# Side-chain replacements in an antibody against a gamma-butyrobetaine hydroxylase-like domain

Our target was a betaproteobacterial gamma-butyrobetaine hydroxylase-like N-terminal domain-containing protein: MSNEPIPIEIRQLAASRELEINWSDGLVSRFKDAALRRACRCTTCRQLTARHEDIPCPEDIRILSIVPVGSYAMQIGFDDGHDRGIFPWSYLRQLECEA

We began with this antibody Fv: VH: QVQLPESGPRLVKPSETLSLTCSVSGESISKRGGYSTWIRQHPGKGLEWIGNIYSGGNTNYSPSLKTRLTISIDTSKNQFYLRLNSATAADTAVYYCARNINEDEDDIIFRQTLSVWGQGTTVTVSS VL: DIVMTQSPLSLPVTPGEPASISCRSSQSHLDSDGPTSVDWYLQKPGQSPQLLIYLVSKRASGVPDRFSGSGSGTYFTLKISRVEAEDVGVYYCMQHLLTLATFGQGTKVEIK

Folding the sequences together gives this model.
Amino acid sequence: MSNEPIPIEIRQLAASRELEINWSDGLVSRFKDAALRRACRCTTCRQLTARHEDIPCPEDIRILSIVPVGSYAMQIGFDDGHDRGIFPWSYLRQLECEA
Amino acid sequence: QVQLPESGPRLVKPSETLSLTCSVSGESISKRGGYSTWIRQHPGKGLEWIGNIYSGGNTNYSPSLKTRLTISIDTSKNQFYLRLNSATAADTAVYYCARNINEDEDDIIFRQTLSVWGQGTTVTVSS
Amino acid sequence: DIVMTQSPLSLPVTPGEPASISCRSSQSHLDSDGPTSVDWYLQKPGQSPQLLIYLVSKRASGVPDRFSGSGSGTYFTLKISRVEAEDVGVYYCMQHLLTLATFGQGTKVEIK
């Protein structure tokens, strides 16, 4: 029996620029689009982080696309052109705990 | 009023590919995101979820069918497709397409509730 | 995989009386009464399935209020407060996650 929570519903809230996740265990997470952009782990962002450089992130950034990846993650595209960031459910749960 | 007519050959020979089209009218299959889903129902039996496709092309398949199954989408034609390779008599069923319609203005909702269904098309695989 | 088990599989009813159908999930992702991913569908004779209830308890547009859903954890119920002749058909529960879904076996409701 799986103990890992997975999303039931994901909602991109355009007015507040938040991503809302309803999890299988009943938790509801809300993330600002900008917070997710700063948490991006794409190759470019990993290289910046490895060099201890800030990831550029306008405070008014928007999520443009969300694409499920298999059964374990989603790929998020932002209006600054970054669209290769993969966000596993476990990583999103980690971000919720650290906020 | 969203409509989802299914179409394709109603008789398929064993070992050939079962191919169906769902033509969506009344909404864009790329508008506001969402899942386009195939379901089947064997004669006298219950509903079986087959798989789905998100408008960006990502697919999820029933484990029992995934080795033979391809679901694809053409947003310019507002259609999505089912291909089931190596058909057998066990694939004889009514095939439905279905979608969850996003309800809010600019919000994007990812949820697999099947709010709109096609009328279904019967496919017979004669052996 | 999630398995959804319905009970009863056949439900003869008398019009005007209540009816209850249950659905049990082989897995629960919730330990509380929070939101869950169970929908209910009705397939009337000769028709395509139609959505009745989504997210455990929310009625779809146009569905009469004699239909209600409840449940949490692994156990979910659809109730019809006063069965009408037009309510005959096969009722299915469906549990879904973002990327997968599973139907129950169906419950055939028919007039005695």
């Amino acid at each position: 029996m799986s103990n890992e929570p997975i999303p039931i519903e994901i909602r991109q809230l355009a007015a507040s620029r938040e991503l809302e996740i309803n999890w299988s265990d009943g938790l509801v997470s809300r993330f600002k689009d900008a917070a997710l952009r700063r948490a991006c782990r794409c190759t470019t962002c990993r290289q910046l982080t490895a060099r201890h450089e800030d990831i550029p992130c306008p405070e008014d950034i928007r999520i443009l696309s969300i694409v499920p990846v298999g059964s374990y993650a989603m790929q998020i595209g932002f209006d600054d052109g970054h669209d290769r960031g993969i966000f596993p459910w476990s990583y999103l749960r980690q971000l919720e705990c650290e906020a | 009023q969203v409509q989802l007519p299914e179409s394709g050959p109603r008789l398929v020979k064993p070992s050939e590919t079962l191919s169906l089209t769902c033509s969506v009218s009344g909404e864009s299959i790329s508008k506001r995101g969402g899942y386009s889903t195939w379901i089947r129902q064997h004669p006298g039996k219950g509903l079986e979820w087959i798989g789905n496709i998100y408008s960006g092309g990502n697919t999820n398949y029933s484990p029992s069918l995934k080795t033979r199954l391809t679901i694809s989408i053409d947003t310019s034609k507002n259609q999505f497709y089912l291909r089931l390779n190596s058909a057998t008599a066990a694939d004889t069923a009514v095939y439905y397409c279905a979608r969850n319609i996003n309800e809010d203005e600019d919000d994007i909702i990812f949820r697999q509730t099947l709010s709109v269904w096609g009328q279904g098309t019967t496919v017979t695989v004669s052996s | 995989d999630i398995v959804m088990t319905q009970s009863p599989l056949s439900l003869p009813v008398t019009p005007g009386e209540p009816a209850s159908i249950s659905c049990r999930s082989s897995q629960s992702h919730l330990d509380s009464d929070g939101p869950t991913s169970v929908d209910w569908y009705l397939q009337k004779p000769g028709q395509s399935p139609q959505l009745l209830i989504y997210l455990v308890s929310k009625r779809a547009s146009g569905v009469p209020d004699r239909f209600s859903g409840s449940g949490s954890g692994t156990y979910f119920t659809l109730k019809i407060s006063r069965v009408e002749a037009e309510d005959v058909g096969v009722y299915y529960c469906m549990q879904h996650l973002l990327t997968l879904a599973t139907f129950g076996q169906g419950t055939k409701v028919e007039i005695k």

The site centred on the target strands Ile8 to Leu13 and Leu64 to Val69, with neighbouring loops. CDR-H3 ran along the first strand, pairing backbone to backbone, while CDR-H2 met the second. The light chain reached Ile6, Pro7, Ile8, Ser24 and Asp25.

I'll mark the antibody's heavy and light chains H: and L:, numbering each sequentially; residues without a prefix are the target's. Every structure and outcome here was computed, and none was checked by experiment. Each variant was built on, and compared with, the best design so far, the current lead.

## L:Leu97 to Ser

In CDR-L3, L:Leu97 rested against Ile6. With serine there, engagement with the target was predicted to be preserved, and the starting design remained the lead. Serine only grazed Ile6 and Pro7, so leucine's hydrophobic contact apparently contributed little.

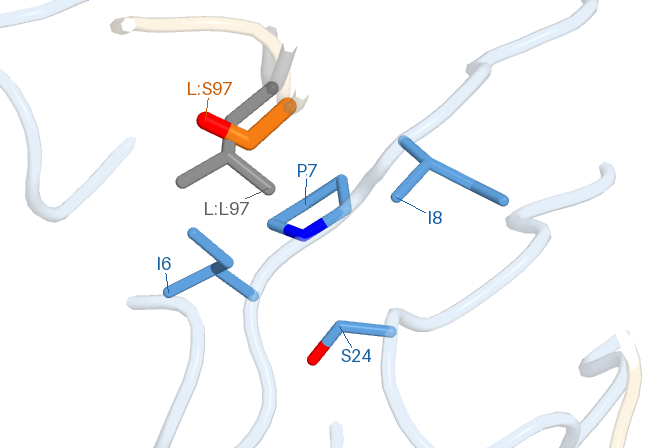
L:Leu97 to Ser near Ile6 and Pro7, with the old side chain gray, the new one orange and target residues blue. In every panel, a dashed line is a polar contact in that particular model; a bond that most other predictions lack is treated as absent in the text.

## H:Phe110 to Met

H:Phe110, in CDR-H3, hydrogen-bonded backbone to backbone with Ile10 and leaned on Ile10 and Ile66. Methionine gave a tighter predicted hold, and this variant became the current lead. It kept those contacts and added Pro68, while the pose shifted and H:Asn58 lost its hydrogen bond to the Pro68 backbone. A flexible chain may fit this hydrophobic patch better than a rigid ring.

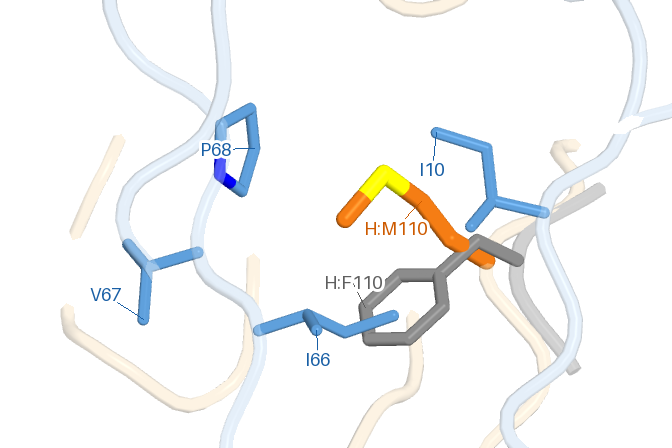
H:Phe110 to Met among Ile10, Ile66 and Pro68.

## H:Arg111 to Lys

Next door, H:Arg111 lay against Glu9 and formed a salt bridge with it. The lysine variant was predicted to bind far more weakly than the current lead. No reliable pose emerged. Since lysine kept the charge, I infer that arginine's reach or its flat, hydrogen-bonding guanidinium group mattered.

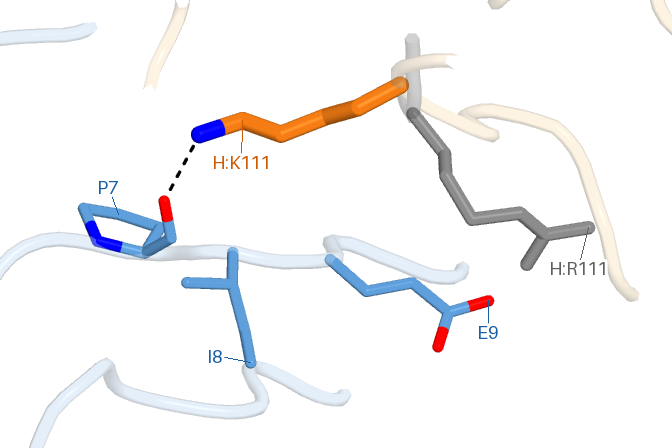
H:Arg111 to Lys beside Pro7, Ile8 and Glu9.

## H:Ile108 to Tyr

H:Ile108 paired its backbone with Gln12 and contacted Gln12 and Ile66. With tyrosine, predicted affinity was greatly diminished. The antibody could not be placed with confidence. Perhaps the bulky ring crowded the strand pairing that a compact, beta-branched residue had supported.

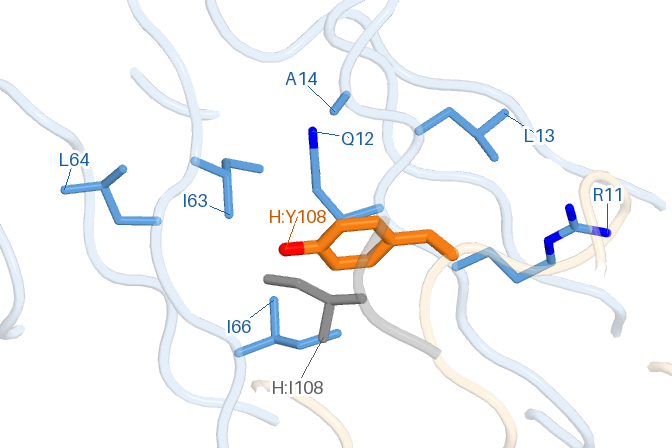
H:Ile108 to Tyr, laid onto the earlier pose, near Gln12 and Ile66.

## H:Tyr54 to Leu

In CDR-H2, H:Tyr54 hydrogen-bonded to the Ile66 backbone and lay against Val67 and Pro68. On taking leucine, the binder was expected to engage the target far less well. Its position became uncertain. Leucine offers neither a hydroxyl nor a flat ring, and either absence could have been responsible.

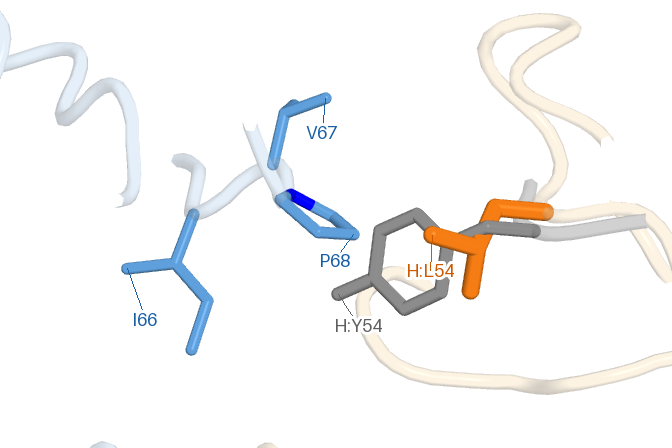
H:Tyr54 to Leu, laid onto the earlier pose, beside Ile66, Val67 and Pro68.

## L:Asp33 to Ser

L:Asp33, in CDR-L1, only brushed Ser2. Serine tightened the modelled hold, and we carried it forward alongside H:Met110. It made no lasting contact with the target, so the contacts don't explain the gain. Removing a negative charge may have helped indirectly.

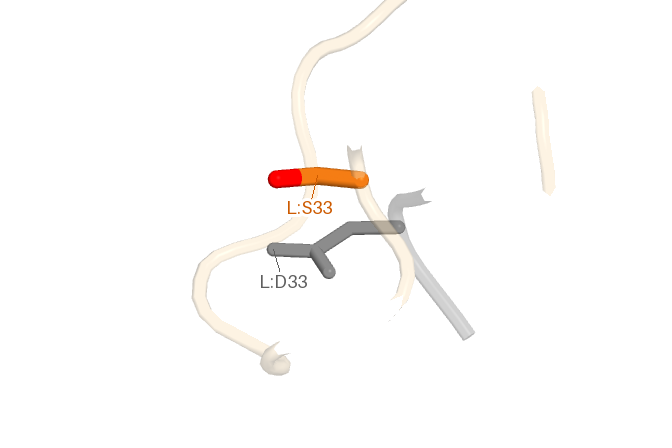
L:Asp33 to Ser, with the old binder laid onto the new pose and no target residue close enough to draw.

## L:Asp31 to Glu

In the same loop, L:Asp31 had a faint contact with Met1. The glutamate variant was computed to bind more weakly than the current lead. Glutamate found no consistent partner on the target. The cause was unclear, though the longer side chain might have disturbed the loop's shape.

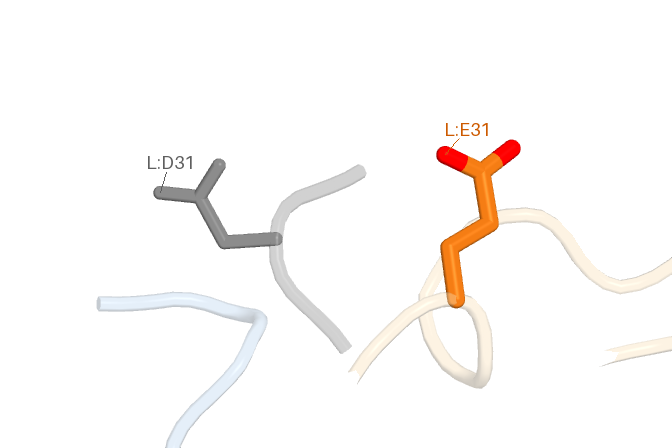
L:Asp31 to Glu, with the old binder laid onto the new pose and no target residue within drawing range.

## H:Tyr35 to Lys

H:Tyr35, in CDR-H1, just skimmed Pro68. With lysine, predicted affinity fell far below the current lead's. Lysine made no persistent target contact, and H:Tyr54 lost its hydrogen bond to Ile66, although H:Asn58 picked up Val67 and L:Leu98 picked up Pro68. The ring may have been bracing its neighbours in a way a flexible, charged chain could not.

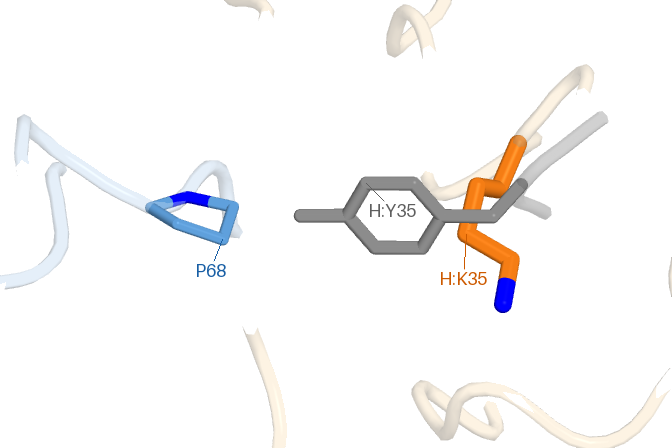
H:Tyr35 to Lys near Pro68.

## H:Arg111 to Trp

We returned to H:Arg111, salt-bridged to Glu9 but also close to the like charge of the target's Arg11. With tryptophan, engagement was predicted to be severely impaired. There was no trustworthy pose. Together with lysine, this suggested that neither charge alone nor a large flat group could stand in for arginine.

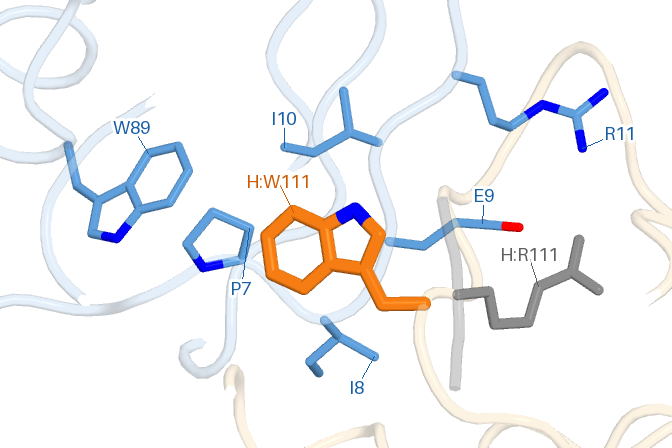
H:Arg111 to Trp, laid onto the earlier pose, near Glu9, Arg11 and Trp89.

## H:Tyr35 to Phe

H:Tyr35 still had only its glancing contact with Pro68. Phenylalanine made the predicted hold tighter and joined H:Met110 and L:Ser33 in the current lead. The contact stayed just as faint, leaving the gain unexplained. Set beside lysine, it suggested that this position suited an aromatic ring, preferably without the hydroxyl.

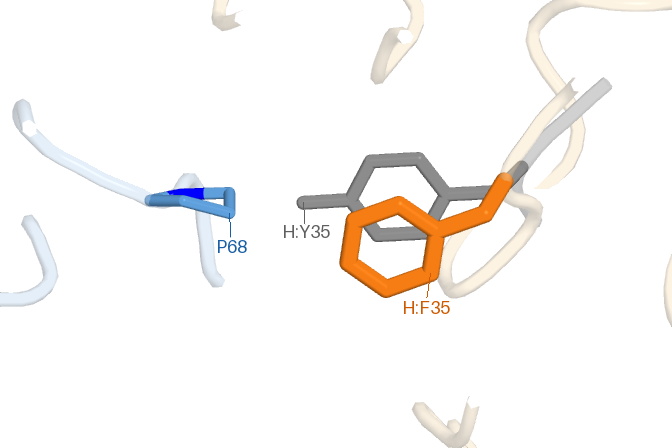
H:Tyr35 to Phe near Pro68.

## H:Asp107 to Asn

H:Asp107, in CDR-H3, sat against Leu13 and hydrogen-bonded to the Ala14 backbone. The asparagine variant was predicted to bind much more weakly than the current lead. It yielded no dependable pose. The two side chains are nearly the same shape, so the charged carboxylate, a stronger acceptor for a backbone NH, was probably what counted.

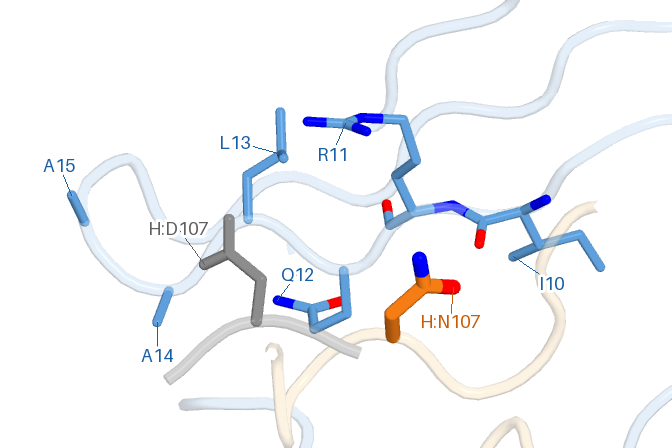
H:Asp107 to Asn, laid onto the earlier pose, beside Leu13 and Ala14.

## L:Thr99 to Leu

L:Thr99, in CDR-L3, touched Ser71. With leucine, computed affinity was retained, and the lead stood. Leucine contacted Pro68 instead. H:Asn58 traded its packing with Pro68 and its bond to Gly70 for a bond to the Pro68 backbone. H:Tyr54 gained contact with Ile66 and L:Leu98 with Glu9, while L:Leu97 left Ser24. Gains and losses seemed to cancel.

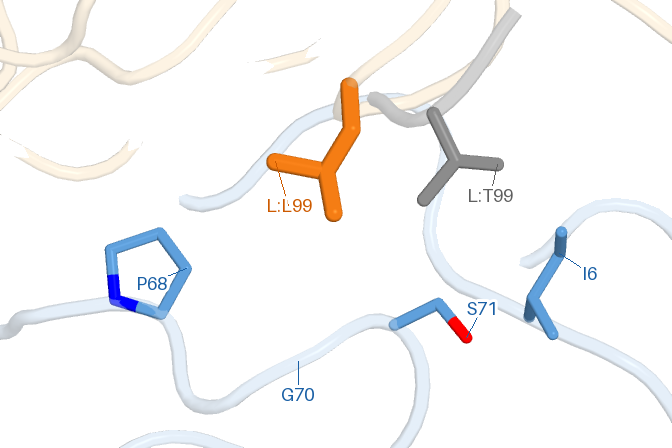
L:Thr99 to Leu near Pro68 and Ser71.

## H:Met110 to Leu

H:Met110 paired with the Ile10 backbone and nestled among Ile10, Ile66 and Pro68. With leucine there, engagement was expected to be impaired. The backbone bond survived, as did contact with Ile66 and Pro68, but packing against Ile10 disappeared. Methionine's long, unbranched chain apparently spanned the patch better than either leucine or phenylalanine.

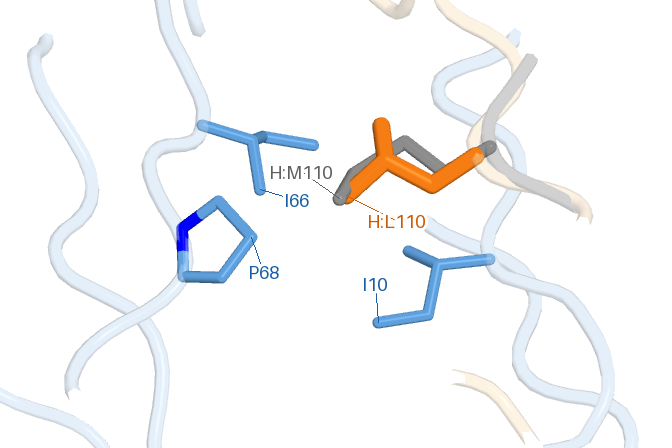
H:Met110 to Leu among Ile10, Ile66 and Pro68.

## H:Ile109 to Leu

H:Ile109 lay against the target's Arg11. Leucine left the modelled hold far looser. No pose could be assigned with assurance. This replacement merely moved a branch point, so I suspect that isoleucine's beta branching helped keep CDR-H3 extended for strand pairing.

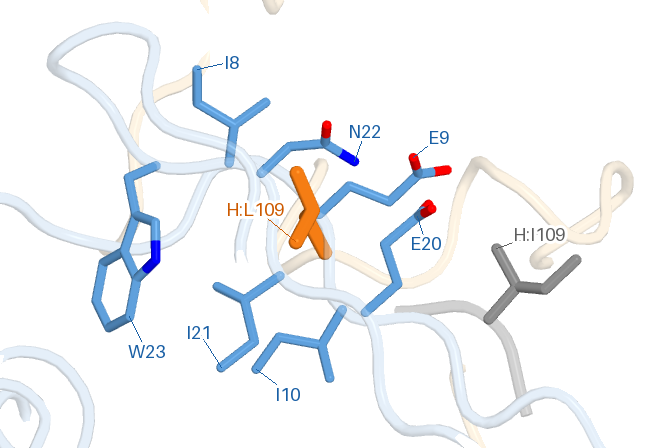
H:Ile109 to Leu, laid onto the earlier pose, near Glu9, Ile10 and Asn22.

## L:Leu97 to Ser in the updated lead

By now L:Leu97 contacted both Ile6 and Ser24. The serine variant was predicted to bind about as strongly as the current lead, which we kept. Serine just brushed Ile6 and Ile8. L:Leu98 lost its backbone bond with Pro7, H:Asn58 its packing with Pro68, and L:Thr99 its contact with Ser71. This edge of the interface seemed forgiving.

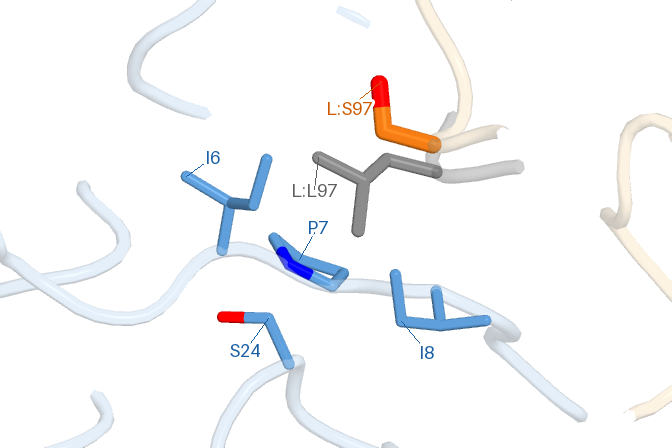
L:Leu97 to Ser near Ile6, Ile8 and Ser24.

## H:Arg32 to Lys

H:Arg32, in CDR-H1, hydrogen-bonded to the Leu64 backbone. With lysine, predicted affinity was retained, and the lead did not change. Lysine made the same bond, while H:Phe35 settled against Pro68 and H:Asn58 against Gly70. Here, unlike at H:Arg111, either long, positive donor appeared sufficient.

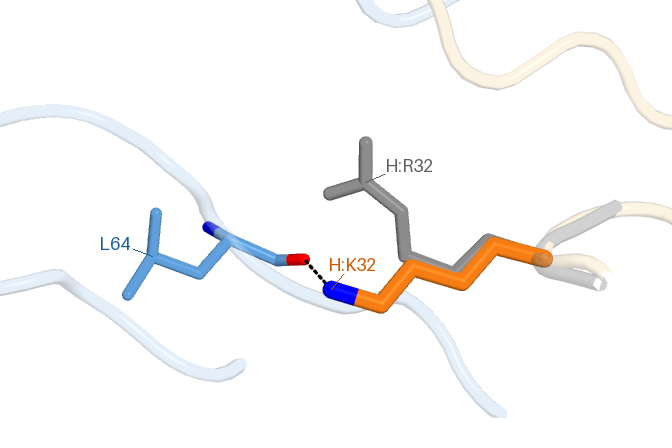
H:Arg32 to Lys beside Leu64.

## H:Tyr54 to Met

H:Tyr54 still bonded to the Ile66 backbone and covered Val67 and Pro68. With methionine, engagement was predicted to be heavily impaired. Of those contacts, only Pro68 remained. H:Asn58 again exchanged its Pro68 packing and Gly70 bond for a bond to Pro68, and L:Leu97 lost Ser24. As with leucine, hydrophobicity alone seemed unable to replace a ring bearing a hydroxyl.

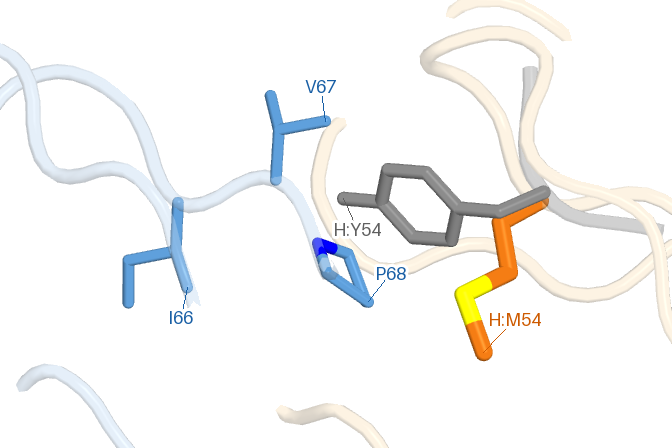
H:Tyr54 to Met beside Ile66, Val67 and Pro68.

## L:Ser37 to Thr

L:Ser37, in CDR-L1, sat against Ile8. Threonine loosened the predicted hold, so serine stayed. The Ile8 contact persisted, but H:Asn58 lost its bond to Gly70 and L:Leu97 its contact with Ser24. The extra methyl group may have nudged the antibody out of position.

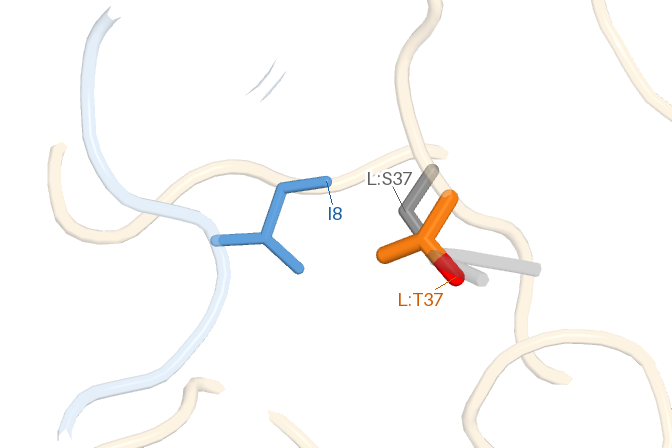
L:Ser37 to Thr beside Ile8.

## What this target wanted from a binder

The best design overall was this: VH: QVQLPESGPRLVKPSETLSLTCSVSGESISKRGGFSTWIRQHPGKGLEWIGNIYSGGNTNYSPSLKTRLTISIDTSKNQFYLRLNSATAADTAVYYCARNINEDEDDIIMRQTLSVWGQGTTVTVSS VL: DIVMTQSPLSLPVTPGEPASISCRSSQSHLDSSGPTSVDWYLQKPGQSPQLLIYLVSKRASGVPDRFSGSGSGTYFTLKISRVEAEDVGVYYCMQHLLTLATFGQGTKVEIK

It carried H:Phe110 to Met, L:Asp33 to Ser and H:Tyr35 to Phe. It was predicted to bind far better than the starting design, with a confidently modelled interface.

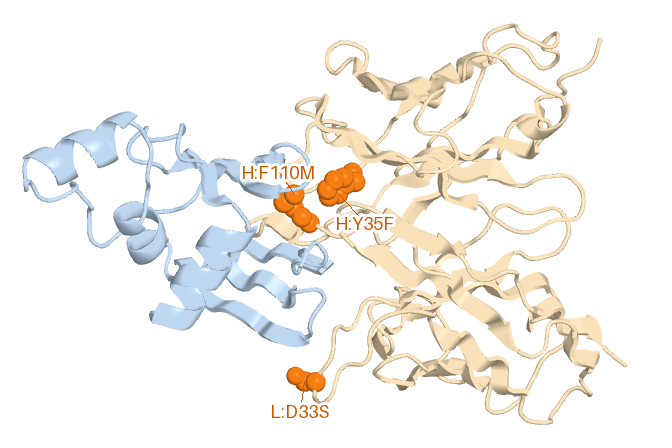
The final complex, with the target pale blue, the binder pale orange and the side chains that differ from the start as orange spheres.

So what did the predictions favor? Above all, they favored an intact CDR-H3 paired with the target's strand. That meant a carboxylate at H:Asp107 for the Ala14 backbone, beta-branched H:Ile108 and H:Ile109, flexible H:Met110 across Ile10, Ile66 and Pro68, and H:Arg111 opposite Glu9. On the other strand, they favored the ring and hydroxyl of H:Tyr54, with a nonpolar aromatic at H:Phe35 near Pro68.

In the light chain, small serines were preferred at L:Ser33 and L:Ser37, and aspartate over glutamate at L:Asp31. L:Leu98 contacted Pro7, Ile8 and Ile10 but was never varied. H:Arg32, L:Leu97 and L:Thr99 tolerated the replacements tried.

The predictions argued against stripping the ring from H:Tyr54 or H:Phe35, adding bulk at H:Ile108 or L:Ser37, and assuming that a conservative replacement in CDR-H3 would be harmless.